# Mutating a minibinder against SAR1A

A phenylalanine on a helix of SAR1A, a GTP-binding protein from Pentapetalae, marked one side of the site studied here. Next to that helix ran a strand whose backbone was available for pairing.

Target sequence: MKVDAVVYLVDSCDKERFAESKKELDALLSDEALTNVPFLILGNKIDISYAASEDKLRYSLGLTNFTTGKGKVNLADSNVRPLEVFMCSIVRKMGYGDGFKWLSQYIK

Starting 80-residue minibinder: MEIEIKPPNIITIFIGKEKDKLKIDLKFKFPKDYTKEEKEAYIKKFSELLEKKLKENRELWGEYIKGIKEIEIISVEEVN

Here is the predicted structure of the unmutated complex.
Amino acid sequence: MKVDAVVYLVDSCDKERFAESKKELDALLSDEALTNVPFLILGNKIDISYAASEDKLRYSLGLTNFTTGKGKVNLADSNVRPLEVFMCSIVRKMGYGDGFKWLSQYIK
Amino acid sequence: MEIEIKPPNIITIFIGKEKDKLKIDLKFKFPKDYTKEEKEAYIKKFSELLEKKLKENRELWGEYIKGIKEIEIISVEEVN
């Protein structure tokens, strides 16, 4: 299958497994087939009071200085992969819509 | 619609298209203490919810979804 985008959904409450989530994400980011494919990272379970913050998740996944920006970005002359983190709650149906709207700017 | 079953730690969604078909590959990574029945139930419900949301929110995809007539979702459990 030719891949046009990747959405990586992580349980923000399972902090003990963040290192594993980073390891798996790093493997995807290193895959030559995905080099120019936009990545949307979704931190799920913001409805839970002890869920990790966006900043904590970014840090734990090694993304603090790695993301593209949530605004409109012109990538015409750079081979920078679009990548950004959005927090969401699937149970409360919150947040992922904004993430997919961001992703739609880069998916063709 | 809500997913009542304990969710996996990681869900990876690969999105692509072929002609007029939107192709979605789902990869699930569950905690080791999940039973086969729990995994299968979650995969089924997540896949159904995803398909419903994609159909209900086609406008979010803009030009990418234009001309798409079918959504194909394939689910794969990744074993640790």

Structures and binding effects were all model predictions, and experiments might disagree with them.

The binder's first strand paired with target residues D4 to D11, while its helices lay by target L9, F100 and I107. Mutations always refer to the binder. Each mutant was compared with the working design, the best up to that point, which stayed unchanged unless noted.

## D25N/K29R

D25N/K29R was predicted to be tolerated. On the binder's second strand, N25 still rested against target M1, and R29 preserved the salt bridges to target E20 and E24, as expected when one positive side chain replaces another.

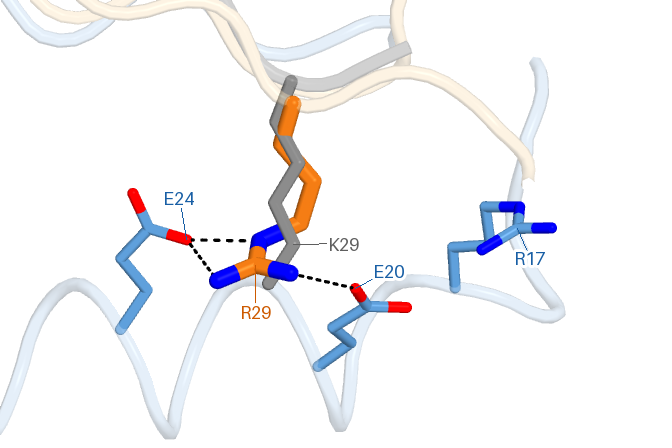
K29R beside target R17, E20 and E24, with the old side chain gray, the new one orange and target residues blue. In every panel, a dashed line is a polar contact in that particular model; the text goes by what most predictions agree on, which may be fewer bonds.

## N9H/F46Y/L49A

Predicted binding was about the same with N9H/F46Y/L49A. H9, on the first strand, retained its hydrogen bonds to target D11 and S21 and added others to D14 and R17. In the first helix, Y46 only grazed target L9, and A49 lost a faint contact with target I90. Gains and losses may have cancelled.

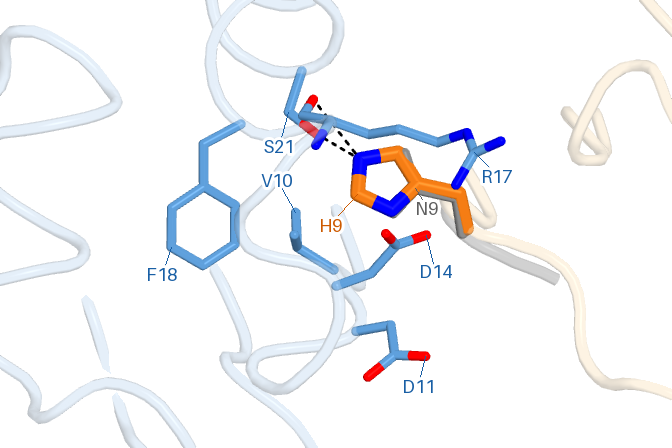
N9H with target D11, D14, R17 and S21.

## F14L/Y64H

F14L/Y64H left predicted binding essentially unchanged. The smaller L14 stayed against target V3 and V6 but no longer reached L28. H64, in the second helix, exchanged target D4, I107 and K108 for S104 and Q105. Neither original aromatic residue appeared essential.

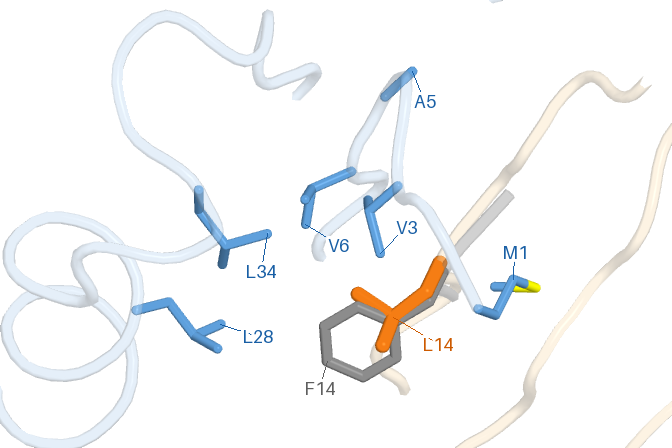
F14L with target V3, V6 and L28.

## E2D/N9T/L49F

E2D/N9T/L49F was predicted to be advantageous and became the working design. F49 lay against target I90 and Y96, a greasy surface that leucine had hardly reached. T9 traded a hydrogen bond to target S21 for one to R17, and loop residue 2 had no steady contact either way. The ring was a plausible contributor, but no mutation was isolated.

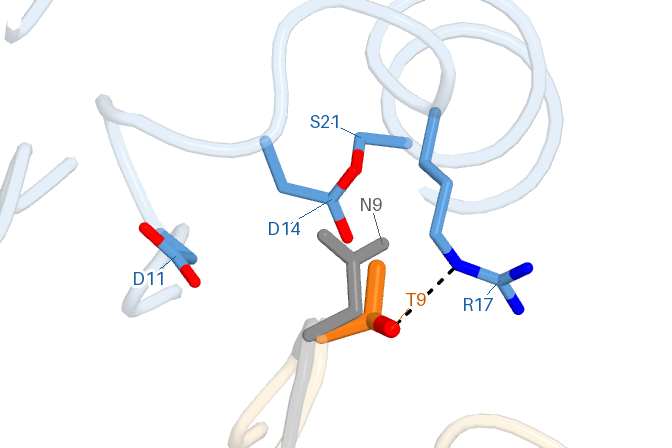
N9T with target D11, R17 and S21.

## P7A/I11P/L60F

Predicted binding was weaker with P7A/I11P/L60F. Proline lacks an amide hydrogen, and P11 lost both backbone pairing and close side-chain contact with target L9. Nearby T9 came unpaired from target D11. A7 loosened from target K45, and F60 lost a backbone hydrogen bond to target S104. Disrupted strand pairing seemed the likeliest cause.

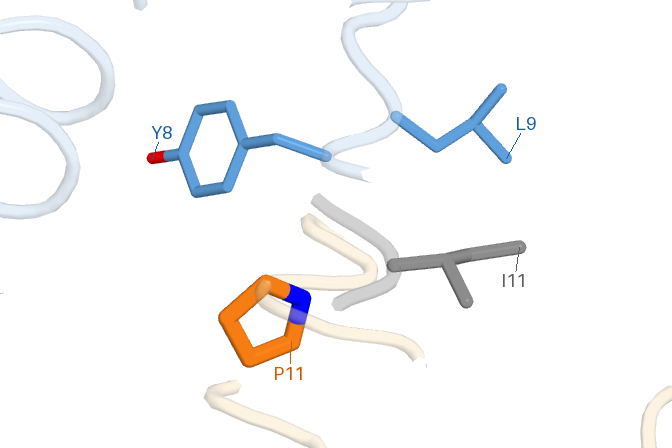
I11P with target Y8 and L9.

## L60N

L60N was tolerated in the prediction. This second-helix position went from a backbone hydrogen bond with target S104 to a glancing contact, suggesting that neither the bond nor the leucine mattered much.

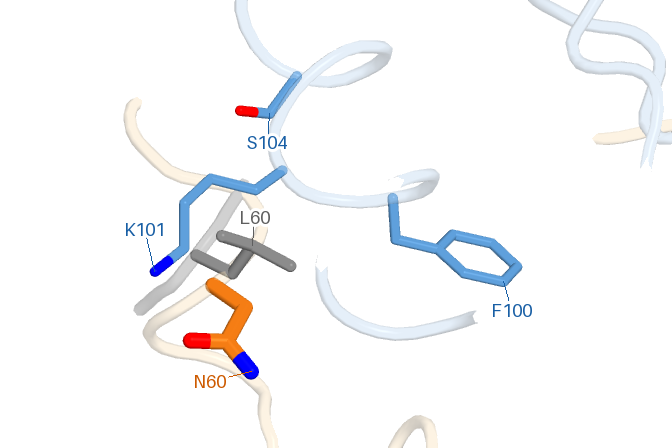
L60N with target F100, K101 and S104.

## W61F

W61F made little difference to predicted binding. The smaller ring gave up target I107 but still met F100, which apparently sufficed, even though binder F49 also slipped from target Y96.

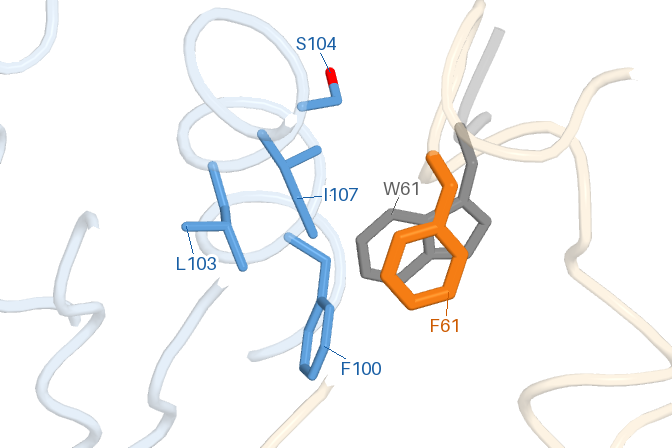
W61F with target F100 and I107.

## I13T/K53R/Y64F

I13T/K53R/Y64F was predicted to be tolerated. T13 kept its backbone bond to target V7 but lost the side-chain contact. R53, in the first helix, leaned on target Y96 and hydrogen-bonded to it. F64, lacking a hydroxyl, lost the bond to target D4 and retained only I107.

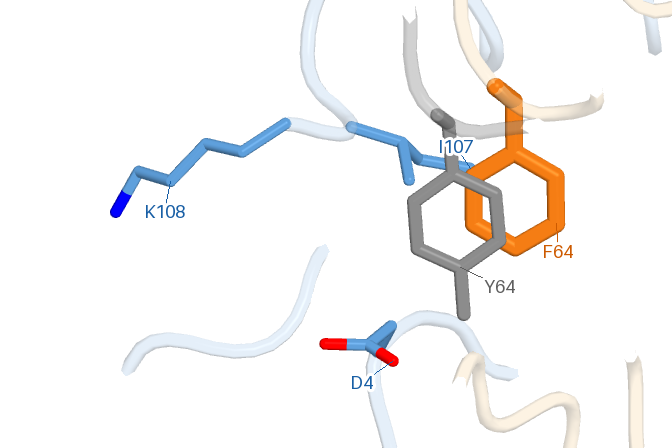
Y64F with target D4, I107 and K108.

## I13T/D25E

With I13T/D25E, predicted binding held steady. T13 again met target V7 through the backbone alone, and the longer E25 settled closer to target M1. Threonine suits strands, which may explain why it could stand in for isoleucine.

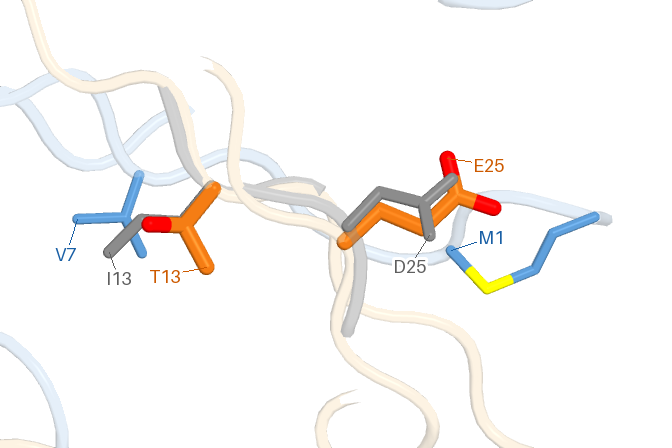
I13T and D25E with target V7 and M1.

## D2K/I11G/F49M

D2K/I11G/F49M was predicted to be damaging. G11 remained paired with target L9 but had no side chain to cover it, and M49 kept target Y96 while losing I90. K2 made no steady contact. Reduced hydrophobic burial or a floppier strand could have been responsible.

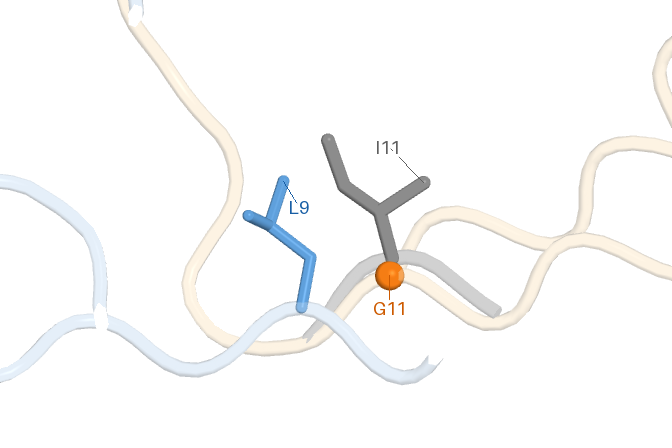
I11G with target L9.

## I13K/I15Y/K17A

I13K/I15Y/K17A gave weaker predicted binding. The binder shifted, and its first strand lost backbone pairing at residue 13 with target V7, at 15 with D4 and A5, and at 9 with D11. K13 moved to target V3, and Y15 to target M1, K2 and V3. A new backbone bond from A17 to target D4 evidently did not compensate. Charge and bulk may have fitted poorly against small hydrophobic residues.

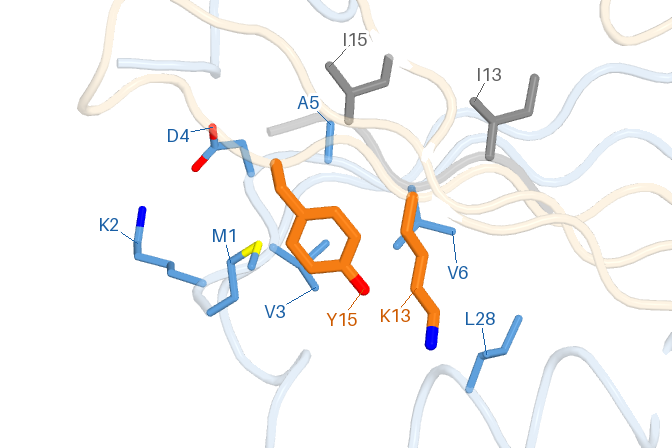
I15Y and I13K with target M1 to A5, the old binder laid onto the new pose.

## I10F/Y64N

Predicted binding was stronger with I10F/Y64N, and both mutations entered the working design. F10 kept the same target neighbors, Y8, S21 and E24, perhaps filling the space between them more fully. N64 left target D4, I107 and K108 for S104 and Q105, polar partners suited to an amide. Binder L54 gained target F100, while the T9 bond to target D11 and the K29 bridge to target E24 disappeared. The credit could not be divided between the mutations.

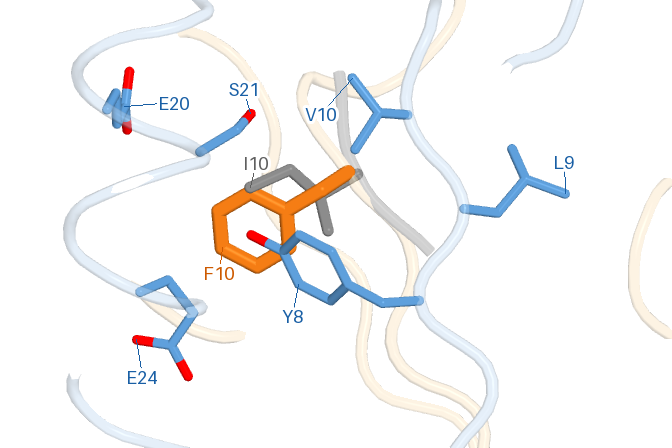
I10F with target Y8, S21 and E24.

## P31D

P31D had no clear effect on predicted binding. The loop aspartate formed a salt bridge with target R17, which proline had simply rested against. Exposed ion pairs often gain little because water competes for both partners.

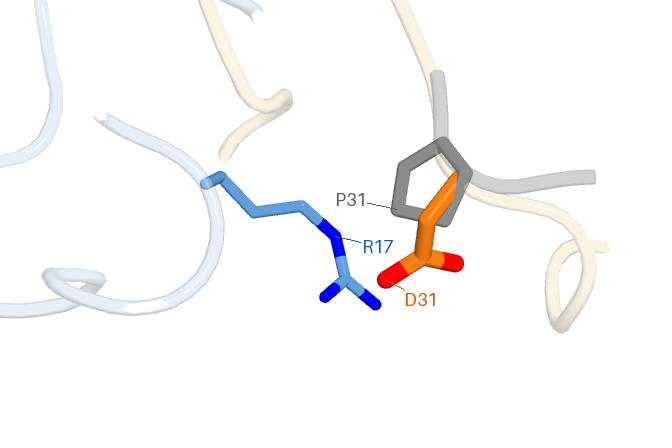
P31D with target R17.

## K53F

K53F was predicted to be advantageous and joined the working design. Lysine had sat near the like charge of target K93, whereas phenylalanine nestled against target Y96, G97 and F100. Glycine leaves room for a ring between these aromatic residues. Relief of repulsion and added burial probably both helped, consistent with the lack of gain from the earlier, still positive R53.

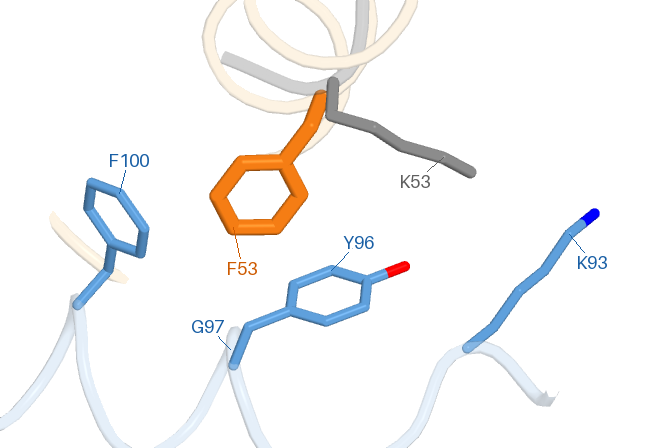
K53F with target K93, Y96, G97 and F100.

## T9S/L50K/I65Y

Predicted binding was much weaker with T9S/L50K/I65Y. S9 gained hydrogen bonds to target D11 and D14, and Y65 kept the loop's contacts with target S104 and I107. K50 lost a slight contact with target F100, binder L54 also left F100, and binder M1 and F46 left target I90. A charge in the first helix may have unsettled its hydrophobic face, though this was not tested alone.

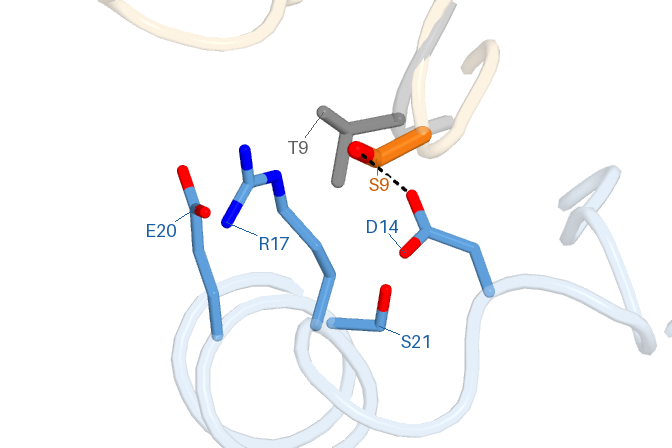
T9S with target D14, R17 and S21.

## P7L/I11M/D25Q

P7L/I11M/D25Q was predicted to be severely damaging. L7 drew closer to target D11 and K45, and Q25 stayed on target M1. M11 kept its backbone bond to target L9 but lost side-chain contact, while binder F46 left target L9 and I90. As with proline and glycine at position 11, poorer coverage of target L9 accompanied the decline.

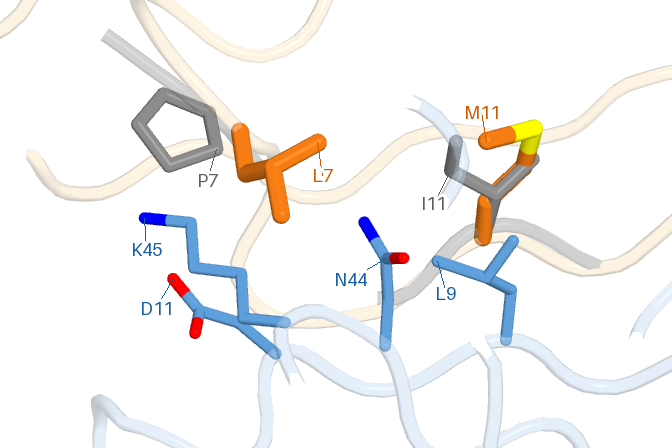
I11M and P7L with target L9, D11 and K45.

## T9N/N64E

T9N/N64E made predicted binding far weaker. N9 remained against target R17 and regained pairing with D11. E64 lost the hydrogen bond to target S104 and only brushed Q105, I107 and K108. Glutamate may have suited this spot poorly, but H64 and F64 had been tolerated, and the contacts did not explain so large a drop.

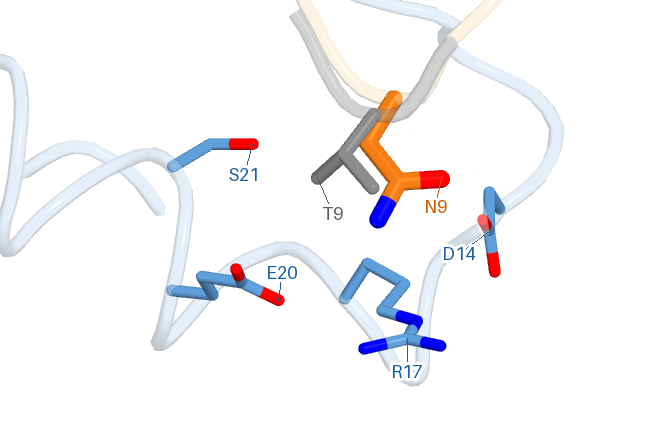
T9N with target D14, R17 and S21.

## What the predictions favor

The best design carried E2D/N9T/I10F/L49F/K53F/Y64N. Its predicted binding was much stronger than that of the start, and its interface was modelled with confidence.

Final sequence: MDIEIKPPTFITIFIGKEKDKLKIDLKFKFPKDYTKEEKEAYIKKFSEFLEKFLKENRELWGENIKGIKEIEIISVEEVN

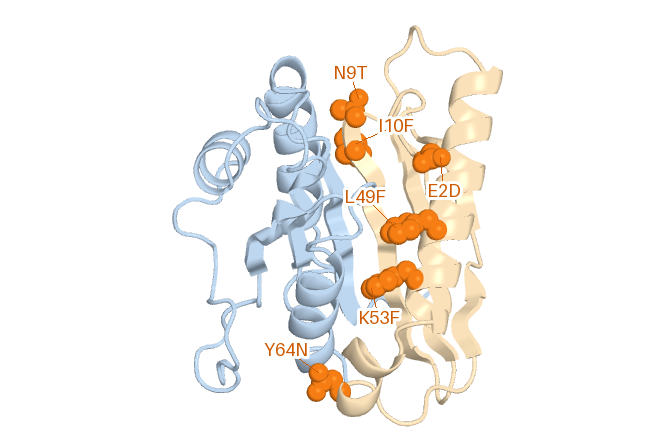
The final complex, with the target pale blue, the binder pale orange and side chains that differ from the start as orange spheres.

The predictions favored a binder strand paired through residues 11, 13 and 15 with target L9, V7, A5 and D4. Isoleucine suited all three positions, and threonine was acceptable at 13. Beside them, the best design placed T9 against target R17, F10 against Y8, and F14 against V3, V6 and L28.

They also favored a hydrophobic helix face, with binder F46, F49, F53 and L54 covering target L9, I90, Y96, G97 and F100. Phenylalanine at 53 was the only gain traced to a single mutation. A neutral amide at 64 fitted target S104 and Q105, while positions 25, 29, 31, 60 and 61 accepted the substitutions tried.

The changes to avoid, each seen only in combination, were proline, glycine or methionine at 11, lysine at 13 or 50, tyrosine at 15 and glutamate at 64. Extra hydrogen bonds or salt bridges around target D14 and R17 brought no evident predicted benefit.